# Shaping a nanobody against a phosphatidylethanolamine-binding protein

The starting design is a 115-residue nanobody that lies across surface loops of a phosphatidylethanolamine-binding protein from Actinomycetota. All structures and binding effects here are computed, not measured.

Target sequence: MPRRYTCEGENVSPPLAVNGVPTRTTSLALLLQDPDAPRGTFTHWMAWDIDPHTTHLTAGEHPTGAAEGRNGFGGTGYGGPCPPRGDHPHRYVLTVYAGDGRPDLAPTATPDDLLRALSGHTLATGTLTGRYGR

Starting nanobody: QVQLQESGGGLVQAGGSLRLSCAASGSFSGRYALTWYRQAPGKQREWVATMYWNGGTKYASSVEGRFTLSRDNAKNTVYLQMNSLKPEDTAVYYCNLFVQAKDYWGQGTQVTVSS

Co-folded model of the target and the binder:
């Protein structure tokens, strides 16, 4: 994970390329989580209702037409890696979901709420893992 | 500190329109979300619509196509235009601002839609 996208840099979402989206997809969702956080899995970025034709997101972009949820820092949208100093590098797992439904979720929705709304409606997933330590 | 003041509620017949306002005073910075919620007596508070810091909007399925968010940045005010109102829209409408890890709430404004 480049420093630019962390609490030690600009702290903006990284650019993403999205490939292999099934033709029946009506929306995308994404979830960026740190499973190595001291108090359990920590949510850095949660978004849903992303345009299914999206092939790229630029750095720091609010995805067109999408909702963004609250991150574990208490912000809206993306909050970058900020692991405790001296820890082993943490894993930052980004999962993109291609779905055939449209979650009708409030901005206070939890990651569990999103995953529950996607249950039975997920056509494909893609996962990318980065690491960052400080 | 941020304070929110809602206005624009009232009594209207079904099929009518109202425009709610949420004016923010005080200073804040960062990526925010400004959300309208509503609560009818005896029911849980329900998400209605959200405006994000960059002007993006999202609506609950129950109001999409009938309600429209807009904003006036010079006045720090977000508007909720409510058209084609139904008796089911009767509720107290609350404005929420989420910014800098804090939720700020207005006092609410009553909307009553008669059949």
């Amino acid at each position: 994970m480049p420093r630019r996208y962390t609490c030690e840099g600009e702290n903006v979402s990284p650019p993403l390329a999205v490939n292999g989206v099934p033709t029946r997809t009506t929306s995308l969702a994404l979830l960026l989580q740190d499973p190595d956080a001291p108090r359990g899995t920590f949510t850095h970025w949660m978004a849903w209702d992303i345009d299914p034709h999206t092939t790229h997101l630029t750095a720091g972009e609010h995805p067109t037409g999408a909702a963004e949820g609250r991150n574990g820092f208490g912000g809206t949208g993306y909050g970058g890696p900020c692991p405790p100093r001296g820890d082993h590098p943490h894993r930052y797992v980004l999962t993109v979901y291609a779905g055939d439904g449209r979650p009708d979720l409030a901005p206070t929705a939890t990651p569990d709420d999103l995953l529950r709304a996607l249950s039975g409606h997920t056509l494909a997933t893609g996962t990318l893992t980065g690491r960052y330590g400080r | 500190q941020v304070q929110l003041q809602e206005s624009g509620g009232g009594l209207v017949q079904a099929g009518g329109s109202l425009r709610l306002s949420c004016a923010a005073s005080g200073s804040f910075s960062g990526r925010y979300a400004l959300t309208w919620y509503r609560q009818a007596p005896g029911k849980q508070r329900e998400w209605v619509a959200t405006m994000y810091w960059n002007g993006g909007t999202k609506y609950a399925s129950s109001v999409e196509g009938r309600f429209t968010l807009s904003r006036d940045n010079a006045k720090n005010t977000v508007y909720l235009q409510m058209n084609s109102l139904k008796p089911e829209d009767t509720a107290v409408y609350y404005c929420n601002l989420f910014v800098q890890a804090k939720d700020y709430w207005g006092q609410g404004t009553q909307v009553t839609v008669s059949s």

Numbering runs sequentially along each chain, without an antibody scheme. In the nanobody's third binding loop, CDR3, Asp103 forms a salt bridge with target Arg70, and Phe98 rests alongside. In CDR2, Tyr52 lies against target His62, Ala67, Glu68 and Thr76, while Lys58 pairs with target Asp49. Framework Trp47 covers target Leu105 to Pro107.

Each mutant is built on the best design so far and compared with it. Swaps are always in the binder, and carry forward only where stated.

## CDR3 and neighbouring CDR1

Problem: What does D103P do in CDR3?

Solution: It is predicted to impair binding. Proline has no charge to offer target Arg70, so the salt bridge disappears. Binder Ala101 also loses its backbone hydrogen bond to target Gly74.

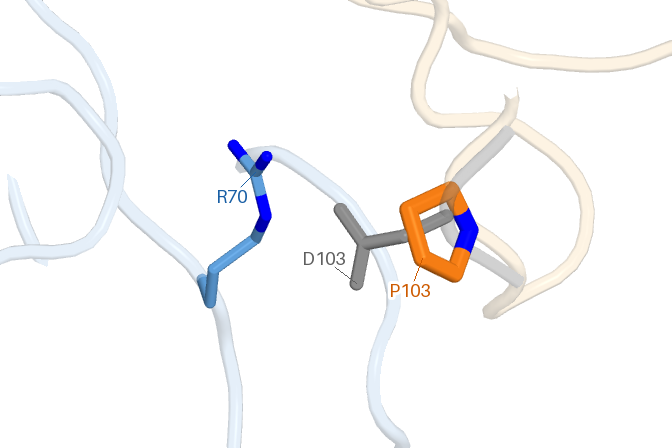
D103P beside target Arg70, with the old side chain gray, the new one orange and target residues blue. Here and below, any dashes link polar atoms that lie close in one sampled model; the text follows the consensus of the predictions, so the two can differ.

Problem: How does F98Q, an amide for a CDR3 ring, fare?

Solution: Predicted binding is about unchanged. Phenylalanine lies against target Arg70, Gly74 and Gly75; glutamine stays in that patch and hydrogen-bonds to target Gly74 and Thr76. Those bonds may offset binder Ala101 losing its hold on target Gly74.

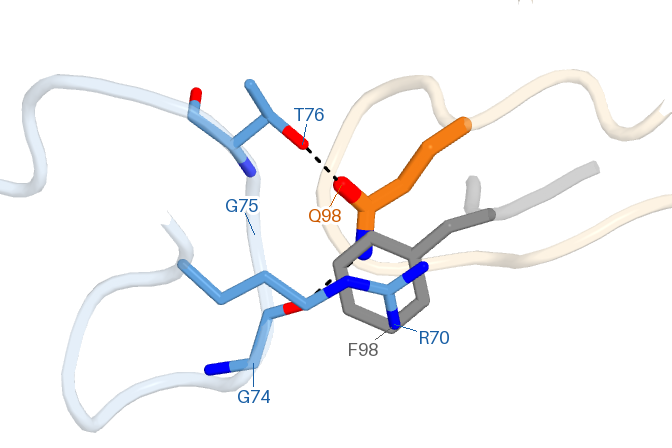
F98Q with target Arg70, Gly74, Gly75 and Thr76.

Problem: Does Y32F in CDR1 matter?

Solution: The mutant performs comparably in silico. Either ring only grazes target Thr76, so the hydroxyl probably contributes little.

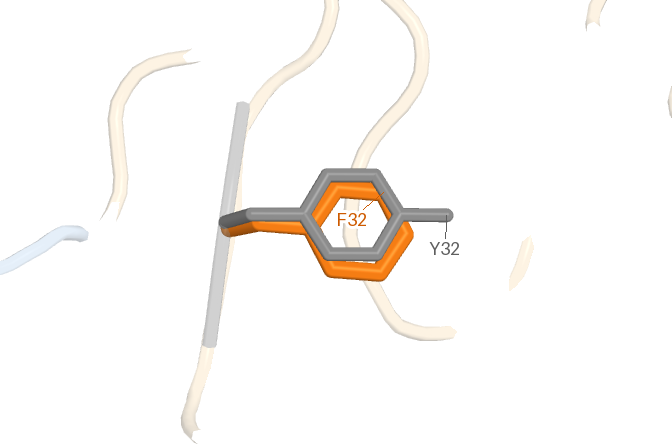
Y32F, with no target residue near enough to draw.

Problem: What comes of shrinking two CDR3 residues with N96G+F98S?

Solution: The modelled interaction gets far weaker, and the nanobody has no reliable placement. Asn96 only brushed target Arg70, making the lost Phe98 ring the likelier cause, though neither swap is tested alone.

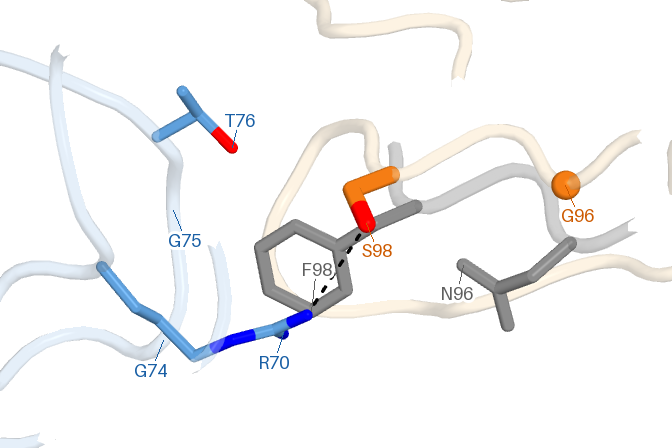
N96G+F98S with target Arg70, Gly74, Gly75 and Thr76.

## CDR2 and the surrounding loops

Problem: What happens with A33Y+Y52H, across CDR1 and CDR2?

Solution: This is a poorer predicted binder. Where alanine skimmed target Thr76, Tyr33 hydrogen-bonds to it and reaches target Pro107 and Thr108. But the nanobody shifts, and His52 trades all of tyrosine's contacts for target Pro107 alone.

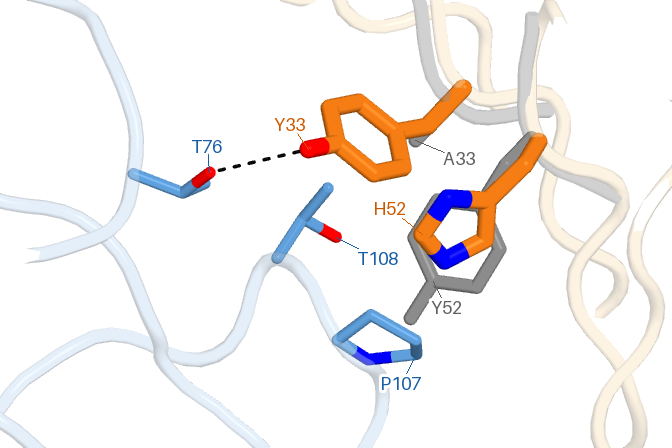
A33Y+Y52H near target Thr76, Pro107 and Thr108, with the old binder laid onto the new pose.

Problem: How does K58N+A101R, moving a positive charge from CDR2 to CDR3, perform?

Solution: By the model, it is much less likely to bind. No dependable pose emerges. Asparagine cannot reproduce Lys58's salt bridge to target Asp49, and arginine may crowd target Gly74, where alanine fitted. Either could be responsible.

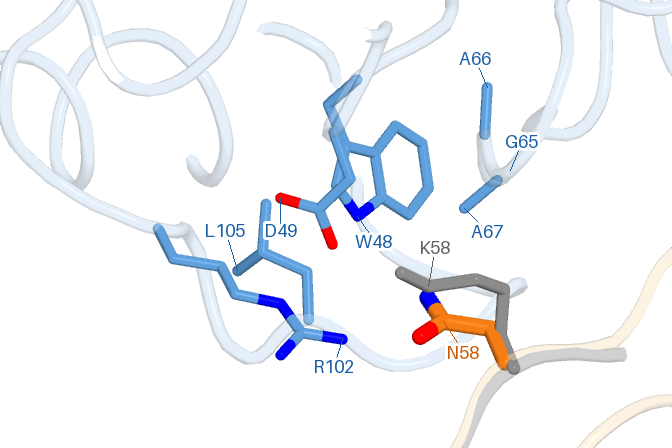
K58N laid onto the earlier pose, near target Asp49, Gly65, Ala66, Ala67 and Arg102.

Problem: What does A33H do alone in CDR1?

Solution: It underperforms severely in silico. Alanine sat just within reach of target Thr76, while the histidine mutant finds no convincing position, suggesting little room for a ring.

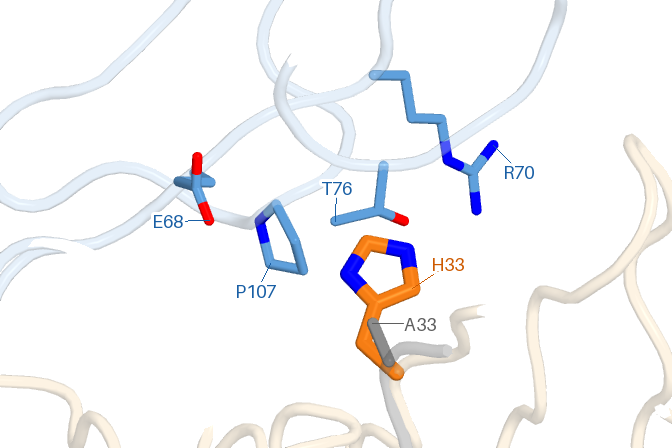
A33H with target Glu68, Arg70, Thr76 and Pro107.

Problem: What about N54S+D103N, in CDR2 and CDR3?

Solution: The modelled interaction gets weaker. Ser54 keeps asparagine's contact with target His62, but Asn103 reduces the salt bridge with target Arg70 to a hydrogen bond. The missing charge is the more plausible cause.

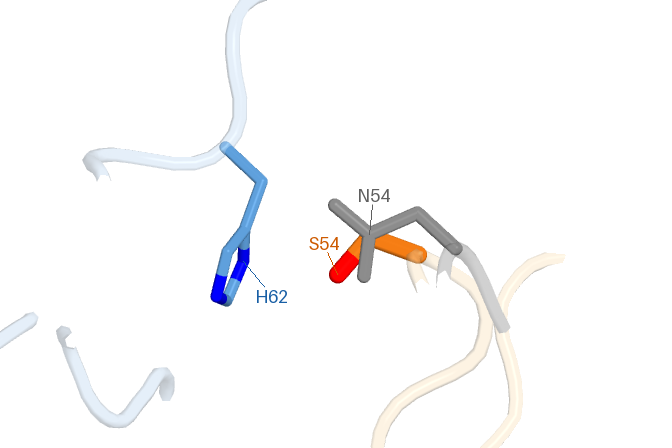
N54S beside target His62.

Problem: How does CDR2 respond to Y52P?

Solution: The swap is predicted to impair binding greatly, leaving no trustworthy pose. It removes a broad packing surface and a hydrogen bond to the backbone of target Glu68. Proline may also distort the loop.

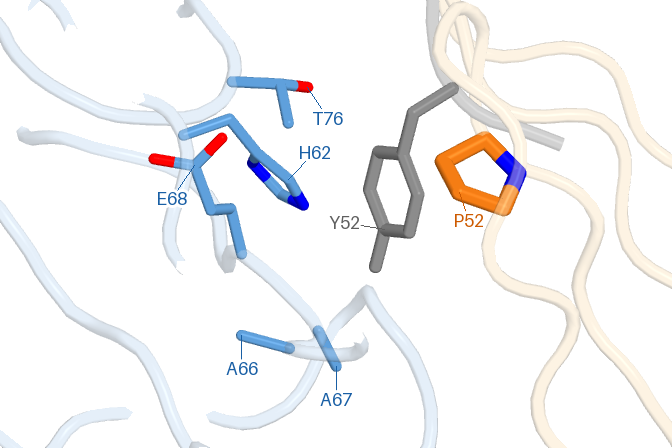
Y52P with target His62, Ala66, Ala67, Glu68 and Thr76.

Problem: Does lengthening a CDR2 amide with N54Q change anything?

Solution: Predicted binding holds roughly steady. Both side chains lean on target His62, so the extra carbon seems to add little.

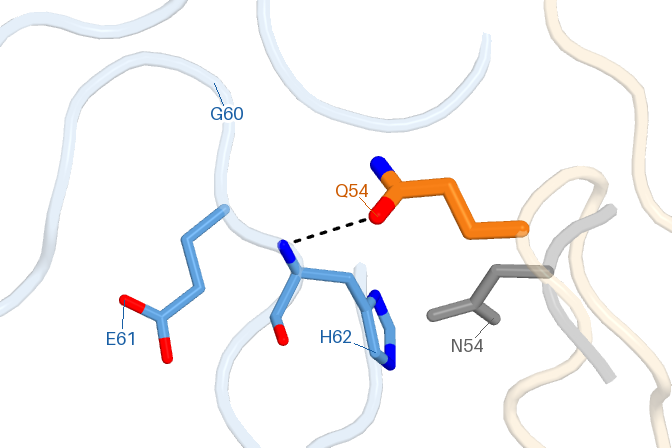
N54Q with target Gly60, Glu61 and His62.

Problem: What is the effect of T35V in CDR1?

Solution: The model finds it about as likely to bind. Threonine and valine are similarly shaped and both touch target Pro107, suggesting that shape matters more here than the hydroxyl.

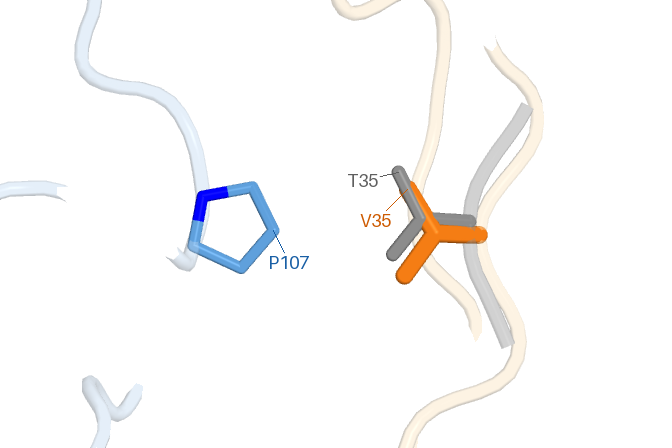
T35V beside target Pro107.

Problem: What follows from G56P in CDR2?

Solution: It is predicted to improve binding and becomes the best design so far. Glycine had no lasting contact, whereas proline's ring meets target His62 in place of binder Asn54 and may stiffen the loop. Binder Arg31 also gains hydrogen bonds to the target backbone at Asn11, Thr76 and Tyr78.

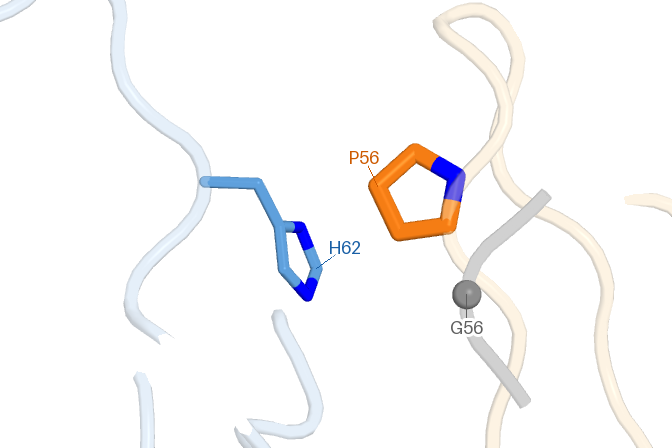
G56P beside target His62.

## The aromatic positions and their neighbours

Problem: With Pro56 in place, how does F98L in CDR3 do?

Solution: It underperforms in silico. Leucine still reaches target Arg70 but loses target Gly74 and Gly75, perhaps because a branched side chain covers exposed backbone less well than a flat ring. Binder Arg31's new hydrogen bonds also vanish.

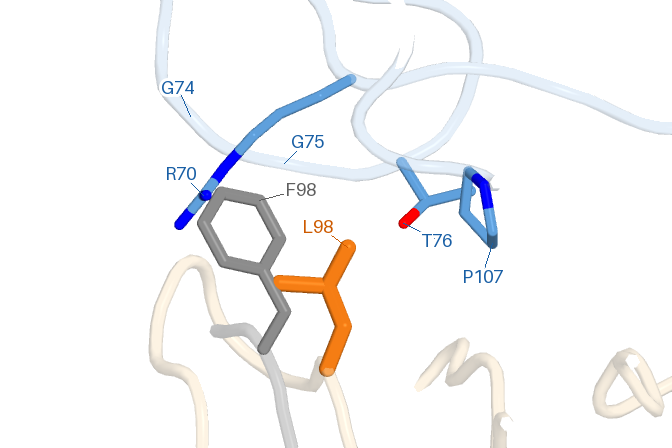
F98L with target Arg70, Gly74, Gly75, Thr76 and Pro107.

Problem: What does Y52W+A101S+D103N do across CDR2 and CDR3?

Solution: The result is a far poorer predicted binder, with no settled placement. Tryptophan may overfill tyrosine's site, serine alters a contact with target Gly74, and asparagine removes the charge facing target Arg70. Their effects cannot be separated.

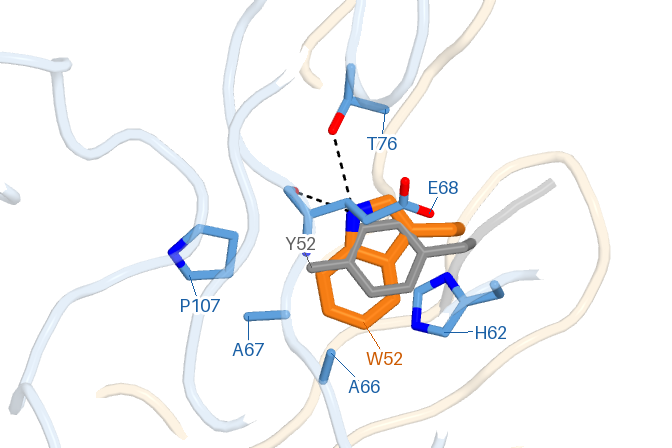
Y52W with target His62, Ala67, Glu68, Thr76 and Pro107.

Problem: How does A33T+N54K+F98Y, one swap per loop, compare?

Solution: It outperforms in silico, and all three swaps are kept. Tyr98 gives up target Gly75 but stays against target Arg70 and Gly74, adding a hydrogen bond to the latter's backbone. Thr33 eases away from target Thr76, and Lys54 has no stable contact. Binder Thr35 and Tyr52 gain packing with target Pro107, and Trp47 with target Asp104, while binder Arg31 loses its hydrogen bonds. Tyrosine's combination of ring and hydroxyl may help, but no mutant isolates it.

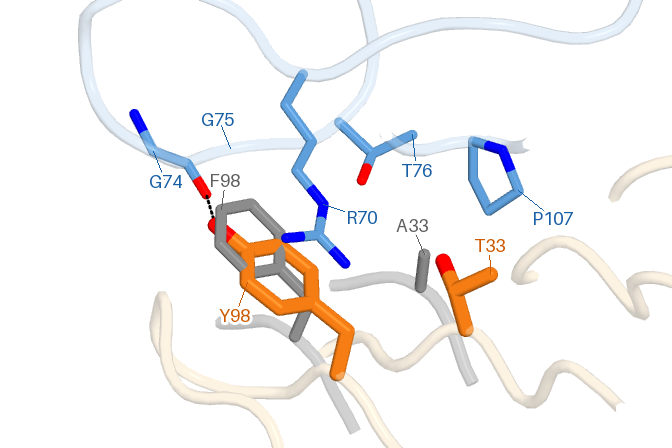
A33T+F98Y with target Arg70, Gly74, Gly75, Thr76 and Pro107.

Problem: What happens when T33F+T50L+N96W enlarges a residue in each loop?

Solution: Binding becomes far less likely, by the model, and no credible pose remains. Thr50 rested on target Pro107, while Thr33 and Asn96 lightly touched target Thr76 and Arg70, respectively. The larger replacements probably hold the surfaces apart.

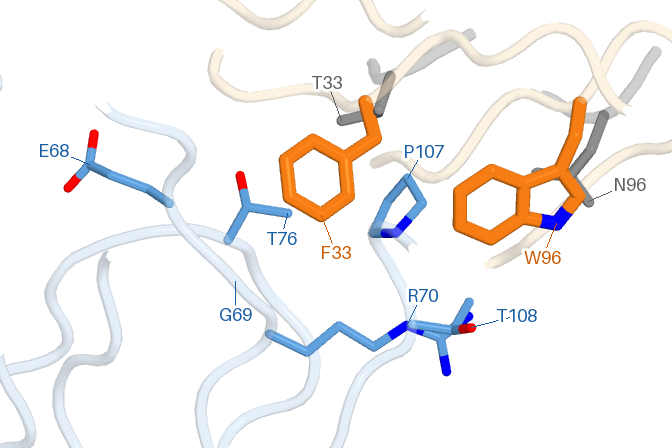
T33F+N96W with target Glu68, Arg70, Thr76, Pro107 and Thr108.

Problem: What does V99F+A101G do in CDR3?

Solution: The modelled interaction gets stronger, and both swaps are kept. The contacts do not explain why. Neither residue at position 99 engages the target consistently, and Gly101 touches target Gly74 less than alanine did. Binder Lys54 replaces Pro56 against target His62, while binder Tyr52 loses target Glu68 and Thr76.

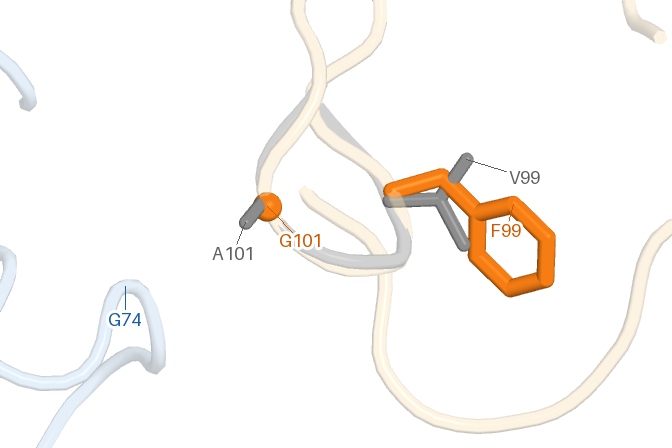
V99F+A101G near target Gly74.

## The whole interface

The best design overall carries A33T+N54K+G56P+F98Y+V99F+A101G. It is a far better predicted binder than the start, with a confidently modelled interface.

Final nanobody: QVQLQESGGGLVQAGGSLRLSCAASGSFSGRYTLTWYRQAPGKQREWVATMYWKGPTKYASSVEGRFTLSRDNAKNTVYLQMNSLKPEDTAVYYCNLYFQGKDYWGQGTQVTVSS

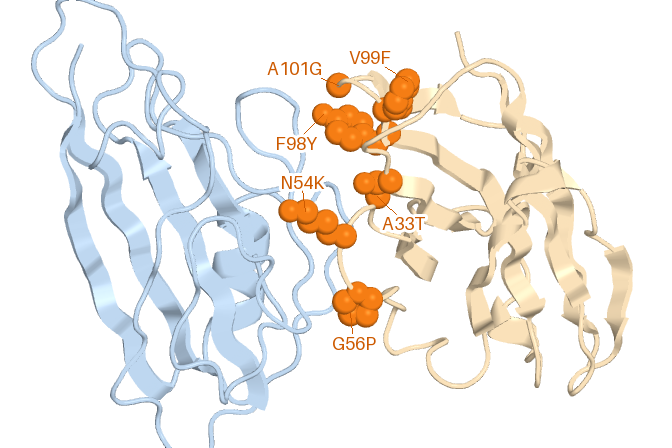
The final complex, with the target pale blue, the binder pale orange and side chains changed from the start as orange spheres.

The predictions favor binder charges that complement the target's: Asp103 for target Arg70 and, less directly tested, Lys58 for target Asp49. They favor tyrosine at binder position 52, and a side chain at 98 that spans target Arg70 and Gly74, as tyrosine does. Proline suits binder position 56, while 35 and 54 accept conservative swaps.

The framework supplies further contacts, though no swap probes them. Trp47 covers target Asp104 to Pro107, Ser61 hydrogen-bonds to target Asp104, and Glu64 forms a salt bridge with target Arg102.

Within the binder, the predictions favor keeping position 33 small, as alanine or threonine, and avoiding rings there. They also argue against replacing Tyr52, putting leucine or serine at 98, or neutralizing Asp103.